A phenylalanine on a strand near the C-terminus stood out in this otherwise largely polar site on PurS, a subunit of bacterial phosphoribosylformylglycinamidine synthase. The binder was an antibody Fv, with its heavy chain (HC) and light chain (LC) each numbered sequentially. Every structure and effect described here came from computed predictions of the interface, not from measurement.

Target: MIKMRVYINSKQGIIDPAGKAIRLGLLNLGYNDTKQVNCGKIIDIEFNHDNAEKAKIETKDMCEKLLANPNMENYSFEIIEREAHI

Starting Fv: VH: EVQLVESGGGLVQPGGSLRLSCVASGLTSNRDLSSWVRQAPGKGLEWVSAITGKGDFTYYSDSVKGRFTISRDSSMNTLYLQMDSLRVEDTAVYFCARQVSGKYGVVFNNNMTLHYWGQGTLVTVSS VL: QSVVTQPPSVSAAPGQKVTISCSGGSFSVFKSDVSWYQQLPGTAPKLLIYDNNQRPSGIPDRFSGSKSGTSATLDITGLQTGDEADYYCGTYDRKKDILVFGGGTKLTVL

Predicted starting complex, target first:
């Protein structure tokens, strides 16, 4: 069993509407030193196997096909849990 | 400021082996990506291999896959390149390089940028 | 060399502007961000531009990058004799999971 954590964020120069809206809300609440707010997603995926190379290939494919918009977002992933089947 | 210092280069015969080291100093993160890049005499840059900060994943160019092994020590301060079955075309200056984790504290897999470079170590493969 | 193409050389006089191009051929270089590196004679490369157009700290604004359609460019304005170097673009081939450098461009300041 491998648990993969996927990070997805906007590319540099792409407007982040959620972050912009949050910053405006924070300024309206009086947090006037707020310069920038950036939002992203964390997606945790559990695999029924313990093969790190296989999980790397599968997770990359998932990111390219579904989890991220390749024109607007970057992704990164890392193993956060690994157990051998016994 | 990150400083990277390579060592372990030298003269070796074809079919031989060498192990390169790269010691990092300064502010580093266990989320930075580390790479080896080589430059043959009078030629351009060729990326060789990379390893993630946690060591979870390794990446190799086709020209070295199966012959070279990238690794790091548990402190994340020393990067290694084990070079086996060396060929004359592996003759180059070998640089280590590091991608600092981005402004979200991660290094994105679809954007590899080499922020810091060492000064290189020469590997010569000849009879 | 590589499937990422740069002109082999460019030249201009001090104070002038040069533009160095970087274009991808048969792989997905234009879906990935481009970085630029300067290599002064006898030295290690140094990062000039990342994420297409971002300058790291310490790089003057006379160095600028852009990416449009099928190519990326590095512009150097106010050319100085100390800018005489080799310049490389780098990008990520998302299909092969490799970093790919262009063949390099030698800048001569006349």
């Amino acid at each position: 069993m491998i648990k993969m954590r996927v990070y997805i964020n906007s590319k540099q120069g792409i407007i982040d509407p959620a972050g912009k809206a949050i910053r405006l809300g924070l300024l309206n609440l009086g947090y006037n030193d707020t310069k920038q707010v950036n939002c992203g997603k964390i997606i945790d995926i559990e695999f029924n196997h313990d093969n790190a190379e296989k999980a790397k290939i599968e997770t990359k494919d998932m990111c390219e096909k579904l989890l991220a918009n390749p024109n607007m977002e970057n992704y990164s992933f890392e193993i956060i849990e690994r157990e051998a089947h016994i | 400021e990150v400083q990277l210092v390579e060592s372990g280069g030298g003269l070796v015969q074809p079919g031989g082996s060498l192990r390169l080291s790269c010691v990092a100093s300064g502010l580093t993160s266990n989320r930075d990506l580390s790479s080896w890049v080589r430059q043959a005499p009078g030629k351009g840059l060729e990326w060789v291999s990379a390893i993630t900060g946690k060591g979870d994943f390794t990446y190799y160019s086709d020209s070295v896959k199966g012959r070279f092994t990238i690794s790091r020590d548990s402190s994340m301060n020393t990067l290694y390149l084990q070079m086996d079955s060396l060929r004359v075309e592996d003759t180059a200056v070998y640089f280590c390089a590091r991608q600092v984790s981005g402004k979200y504290g991660v290094v994105f897999n679809n954007n590899m940028t080499l922020h810091y470079w060492g000064q290189g170590t020469l590997v010569t493969v000849s009879s | 060399q590589s499937v990422v193409t740069q002109p082999p050389s460019v030249s201009a006089a001090p104070g002038q502007k040069v533009t160095i191009s970087c274009s991808g051929g048969s792989f997905s270089v234009f879906k990935s961000d481009v970085s630029w590196y300067q290599q002064l004679p006898g030295t290690a490369p140094k990062l000039l531009i990342y994420d297409n157009n971002q300058r790291p700290s310490g790089i003057p604004d006379r160095f600028s990058g852009s990416k449009s359609g099928t190519s990326a460019t590095l512009d150097i304005t106010g050319l100085q004799t100390g800018d005489e170097a080799d310049y490389y673009c780098g990008t990520y081939d998302r299909k092969k999971d490799i970093l790919v450098f262009g063949g390099g461009t030698k800048l001569t300041v006349l």

In the starting model, CDR-H2 covered that phenylalanine, target Phe77, along with Lys56 on a nearby helix. CDR-H3 lay against the target's strands, and the LC reached target Lys11, Gln12, Lys60 and Glu64. Each variant was made from, and compared with, the best design so far, called the template.

## Variant 1: HC Tyr59Gly and Phe108Ile

HC Tyr59 rested against target Lys56, and HC Phe108 against target Asn74. Replacing both was predicted to weaken binding. The variant could not be placed reliably on the target, so its contacts were unknown. Removing two aromatic rings plausibly cost packing surface.

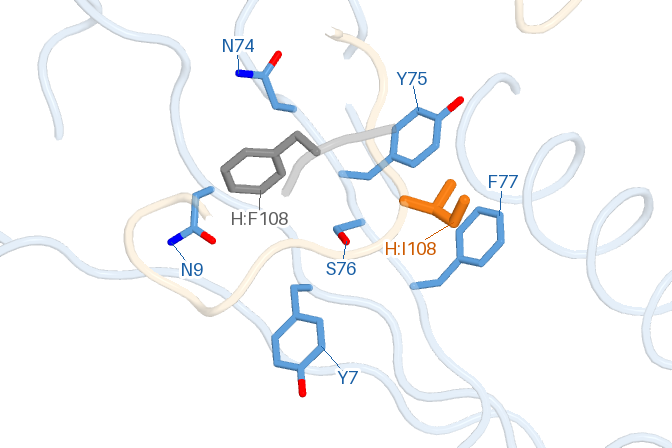
HC Phe108Ile, overlaid on the earlier pose, with the old side chain gray, the new one orange and target residues, including Asn74, Tyr75 and Ser76, blue. Each close-up shows one of several predicted models, with close polar atoms joined by dashes; the text counts only contacts that most of the models share.

## Variant 2: HC Phe57Glu and Asn110Trp

HC Phe57 sat among target Met4, Lys56, Phe77 and Ile79, while HC Asn110 hydrogen-bonded to target Asn74. Computed binding went down sharply, and no trustworthy pose emerged. A carboxylate probably suited that greasy patch poorly, although the bulky tryptophan may have shared the blame.

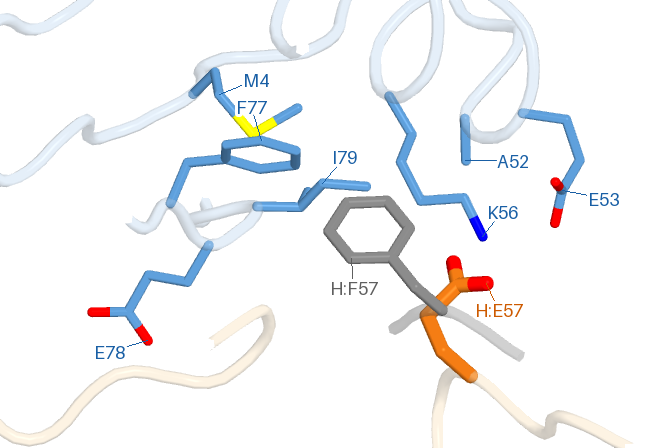
HC Phe57Glu beside target Met4, Lys56, Phe77 and Ile79.

## Variant 3: HC Phe108His and Asn109Leu

In CDR-H3, Phe108 touched target Asn74 and Asn109 touched target Tyr75. This variant was predicted to bind more tightly and became the template. HC His108 hydrogen-bonded to Asn74, while HC Leu109 paired backbones with Tyr75 and lay against target Ser76 and Phe77. HC Asn110 also gained bonds to the target backbone at Glu73 and Tyr75, and LC Asp33 formed a salt bridge with target Lys11. The loop seemed to fit the strand better, though neither mutation was tested alone.

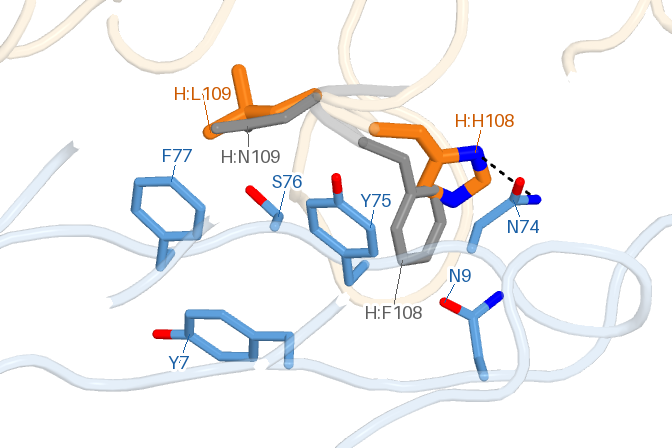
HC Phe108His and Asn109Leu along target Asn74 to Phe77.

## Variant 4: HC Leu109Tyr and LC Tyr92Asn

HC Leu109 lay along target Tyr75 to Phe77, whereas LC Tyr92 only grazed target Lys60. Together, the mutations were predicted to weaken binding. HC Tyr109 kept the leucine's contacts and added a hydrogen bond to the Phe77 backbone, but HC Val106 came off target Ser76, and LC Asn92 made no lasting contact. The larger ring may have displaced the loop, or the LC tyrosine may have supported it.

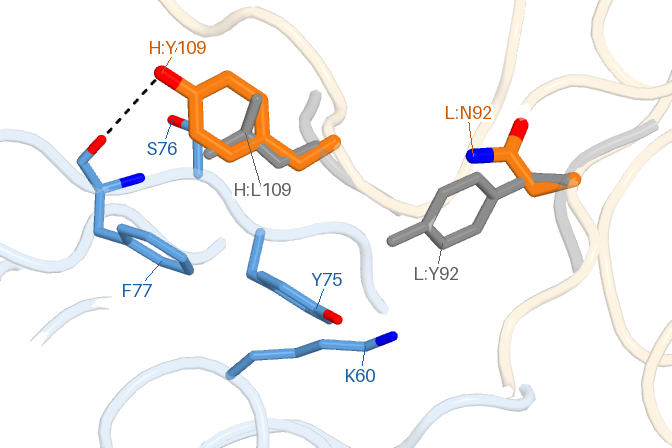
HC Leu109Tyr and LC Tyr92Asn with target Lys60, Tyr75, Ser76 and Phe77.

## Variant 5: HC His108Trp

HC His108 touched target Asn74 and hydrogen-bonded to it. With tryptophan there, computed binding went up greatly, and the mutation was carried forward. The indole spread across target Tyr7, Asn9, Asn74, Tyr75 and Ser76. Elsewhere, LC Arg94 gained a hydrogen bond to target Asn71, and LC Asp97 lost its salt bridge with target Lys60. A broad, flat ring spanning neighboring strands was apparently worth more than the histidine's hydrogen bond.

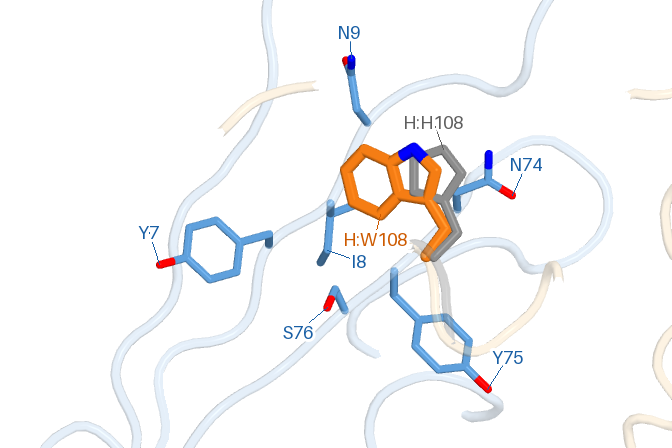
HC His108Trp with target Tyr7, Asn9 and Asn74 to Ser76.

## Variant 6: HC Asn110Ser

HC Asn110 hydrogen-bonded to the target backbone at Glu73 and Tyr75. The serine variant was predicted to bind more weakly. It bonded to target Asn74 and Tyr75 but no longer to Glu73, probably because serine was too short. LC Arg94 also lost its bond to target Asn71 and sat near the like-charged target Lys11.

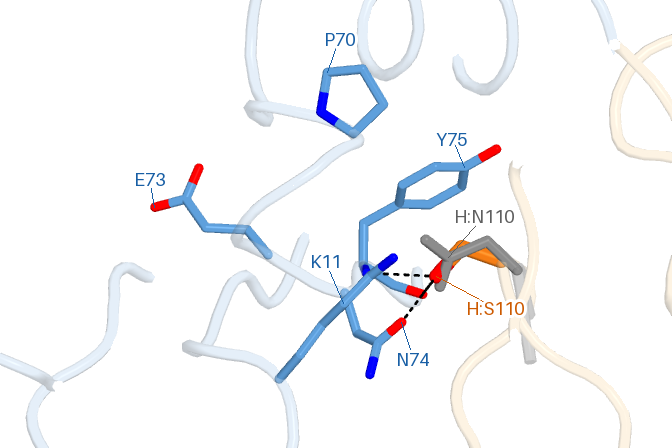
HC Asn110Ser near target Glu73, Asn74 and Tyr75.

## Variant 7: HC Lys103Arg and Met112Arg

HC Lys103 only brushed target Asn9 and Asn38, and HC Met112 had no consistent target contact. The pair was predicted to strengthen binding, so both entered the template. HC Arg103 lay against Asn38 and hydrogen-bonded to it, as suits a flat guanidinium beside an amide. That looked the likelier source of the gain, since HC Arg112 still had no stable partner, but an indirect contribution remained possible.

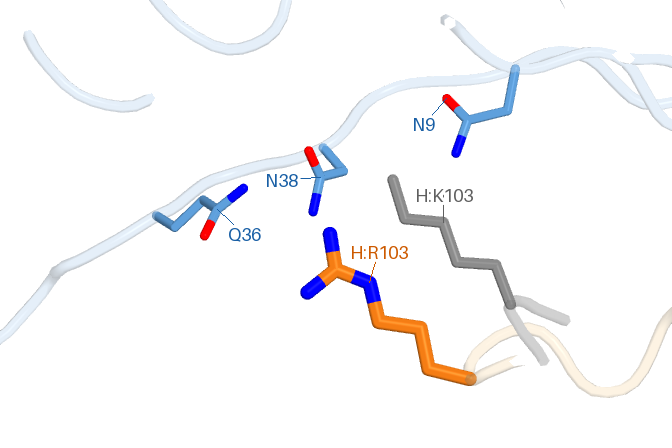
HC Lys103Arg with target Asn9, Gln36 and Asn38.

## Variant 8: HC Tyr104Ser and LC Lys31Gly

HC Tyr104 leaned on target Asn9 and bonded to target Asn38, while LC Lys31 skimmed target Lys11 and Asn71. Computed binding was essentially unchanged, and the template was kept. HC Ser104 hydrogen-bonded to Asn9, and the LC Gly31 backbone to Lys11. Either the old side chains mattered little or the new bonds offset their loss.

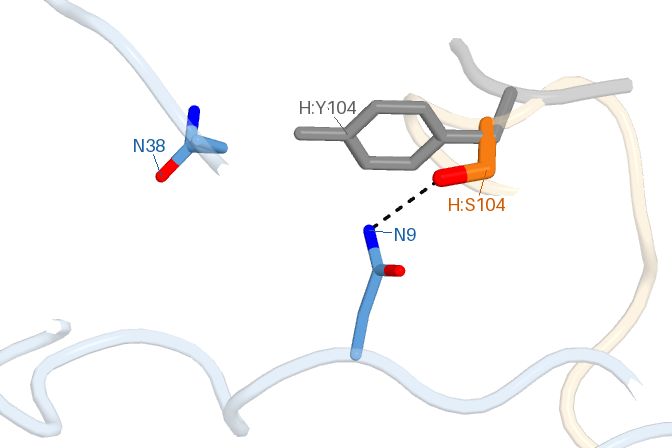
HC Tyr104Ser beside target Asn9 and Asn38.

## Variant 9: HC Thr58Asp and Val107Phe

Both old residues hydrogen-bonded through their backbones, HC Thr58 to target Lys56 and HC Val107 to target Ser76. Computed binding went down. Both bonds survived, but HC Asp58 brought a negative charge close to target Glu53, and the phenyl ring found no new contact. Repulsion was a reasonable explanation, though it was not isolated.

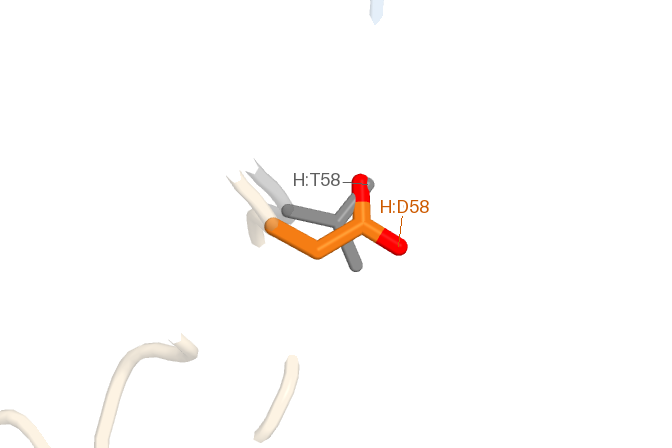
HC Thr58Asp, with no target residue near enough to be drawn.

## Variant 10: HC Tyr59Glu and Val107Gln

HC Tyr59 lay against target Lys56, and the HC Val107 backbone bonded to target Ser76. This variant was predicted to bind far more weakly. HC Gln107 kept the backbone bond, but HC Glu59 hardly reached Lys56 and formed no salt bridge. Despite some gains elsewhere, HC Asp56 lost its packing against target Ile79, as did LC Arg94 against target Pro70. The lysine may have been better served by a ring along its aliphatic stem than by an opposite charge.

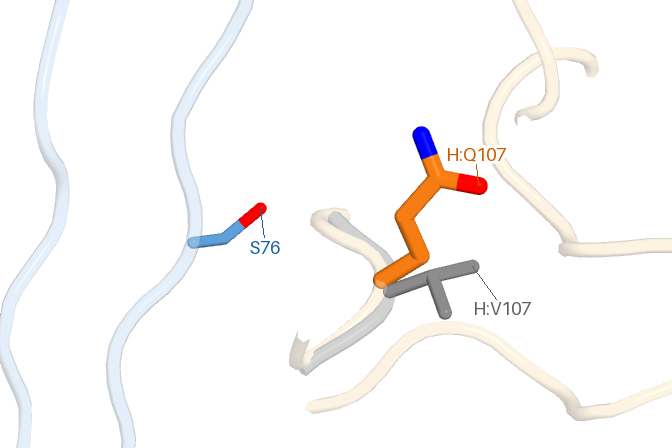
HC Val107Gln next to target Ser76.

## Variant 11: LC Asp51Ser and Asp97Arg

LC Asp51 contacted target Gln12, and LC Asp97 contacted target Lys60. The mutations were predicted to weaken binding severely. LC Ser51 still touched Gln12, but LC Arg97 set a positive charge against Lys60, making repulsion the likely culprit. HC Arg103 also lost its bond to target Asn38.

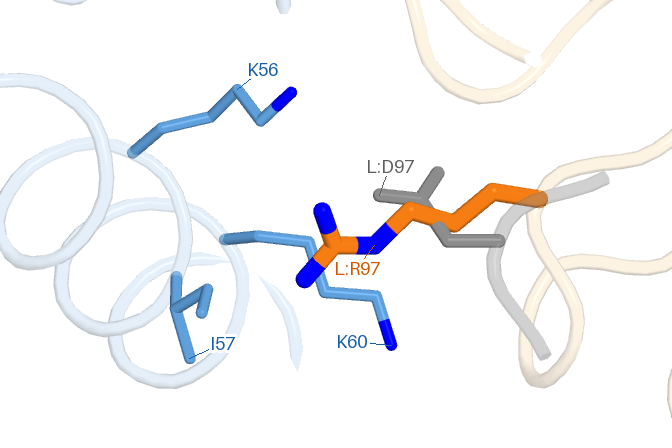
LC Asp97Arg with target Lys56, Ile57 and Lys60.

## Variant 12: HC Tyr59Arg and LC Asp97Glu

HC Tyr59 and LC Asp97 rested on the target's helix, at Lys56 and Lys60 respectively. Computed binding went down steeply. Although LC Glu97 made a salt bridge with Lys60, HC Arg59 held no steady contact, and HC Phe57 and Asp56 let go of target Met4 and Ile79 respectively. Disturbing CDR-H2 seemingly outweighed the new charge pair.

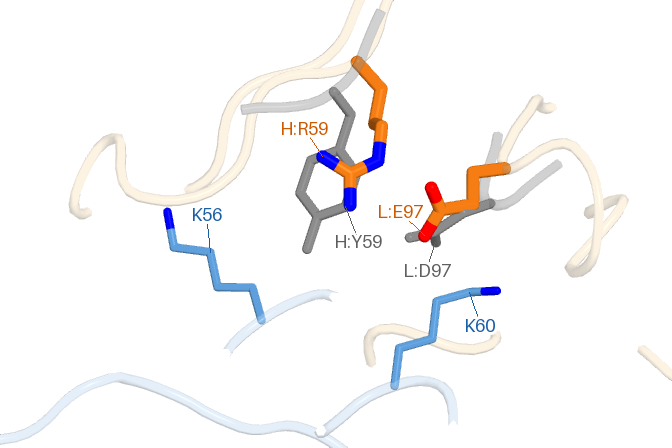
HC Tyr59Arg and LC Asp97Glu with target Lys56 and Lys60.

## Variant 13: HC Phe57Tyr and Tyr59His

HC Phe57 nestled among target Met4, Lys56, Phe77 and Ile79, with HC Tyr59 also on Lys56. The variant was predicted to bind much more weakly. HC Tyr57 retained only Phe77, HC His59 had no stable contact, and the HC Thr58 backbone lost its bond to Lys56. Simply keeping both positions aromatic did not appear to be enough.

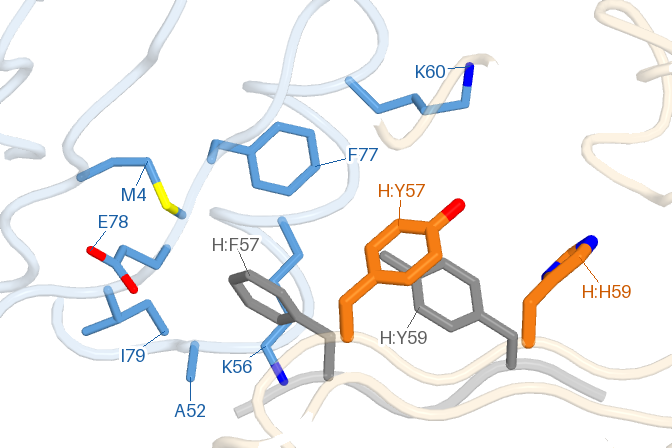
HC Phe57Tyr and Tyr59His near target Met4, Lys56, Phe77 and Ile79.

## Variant 14: HC Phe57Tyr

This time only HC Phe57 changed, in its patch of target Met4, Lys56, Phe77 and Ile79. The added hydroxyl was predicted to weaken binding. HC Tyr57 kept Lys56 and Phe77 but lost Met4 and Ile79, and HC Tyr59 slipped off Lys56. The patch probably accommodated a polar tip poorly. The loss was smaller than in variant 13, suggesting that HC Tyr59His had done additional harm there.

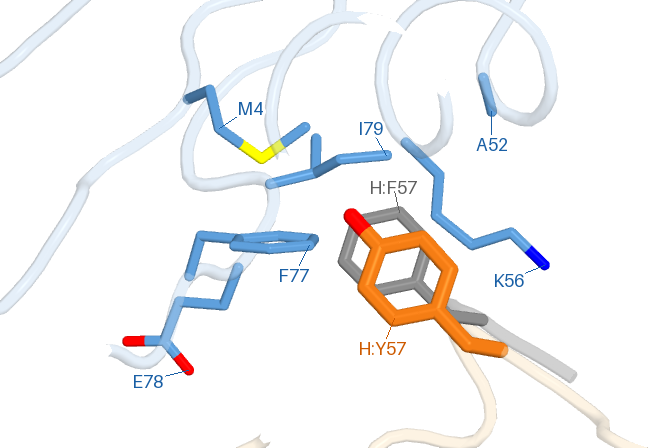
HC Phe57Tyr with target Met4, Lys56, Phe77 and Ile79.

## Variant 15: HC Tyr104Trp and Leu109Gln

HC Tyr104 engaged target Asn9 and Asn38, while HC Leu109 paired backbones with target Tyr75 and covered Ser76 and Phe77. Computed binding went down. HC Trp104 spread over target Tyr7, Ile8, Asn9, Cys39 and Gly40 but lacked the Asn38 bond. HC Gln109 kept the backbone pairing but left Ser76. The wider footprint may not have repaid the lost bond or the loss of a nonpolar side chain beside Phe77.

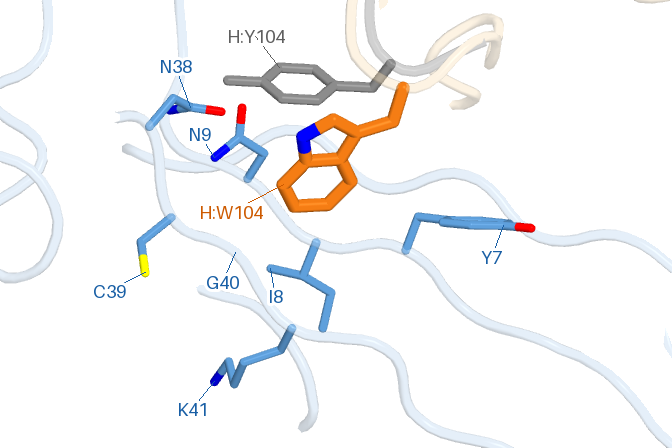
HC Tyr104Trp with target Tyr7 to Asn9 and Asn38 to Lys41.

## The best design and what the predictions favored

Variant 7 was the best overall, predicted to bind far more tightly than the start. It carried HC Lys103Arg, Phe108Trp, Asn109Leu and Met112Arg.

Final Fv: VH: EVQLVESGGGLVQPGGSLRLSCVASGLTSNRDLSSWVRQAPGKGLEWVSAITGKGDFTYYSDSVKGRFTISRDSSMNTLYLQMDSLRVEDTAVYFCARQVSGRYGVVWLNNRTLHYWGQGTLVTVSS VL: QSVVTQPPSVSAAPGQKVTISCSGGSFSVFKSDVSWYQQLPGTAPKLLIYDNNQRPSGIPDRFSGSKSGTSATLDITGLQTGDEADYYCGTYDRKKDILVFGGGTKLTVL

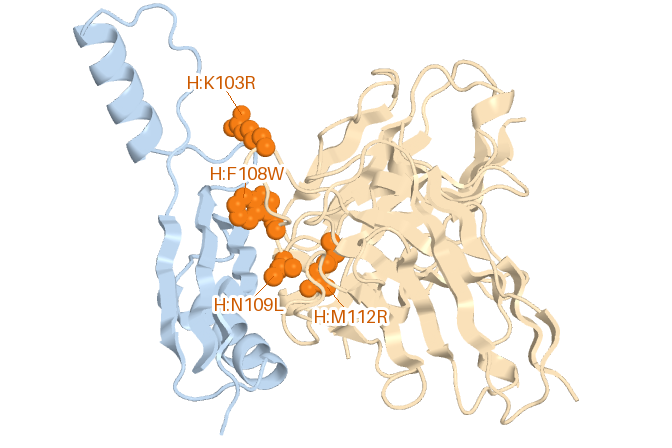
The whole final complex, with the target pale blue, the binder pale orange and side chains that differ from the start as orange spheres.

The predictions favored a CDR-H3 running along target Glu73 to Phe77. The clearest preference was for tryptophan at HC 108, spanning the strands, and asparagine outperformed serine at HC 110, where it reached further along the target backbone. Paired mutations also pointed to nonpolar leucine at HC 109 and to arginine at HC 103, facing target Asn38.

In CDR-H2, they favored phenylalanine at HC 57 on the hydrophobic patch around target Phe77, and tyrosine at HC 59 against target Lys56. Every variant replacing that tyrosine fared worse, though each carried a second mutation. The changes to avoid appeared to be polar groups at HC 57, an acid at HC 58 near target Glu53, and a positive charge at LC 97 beside target Lys60.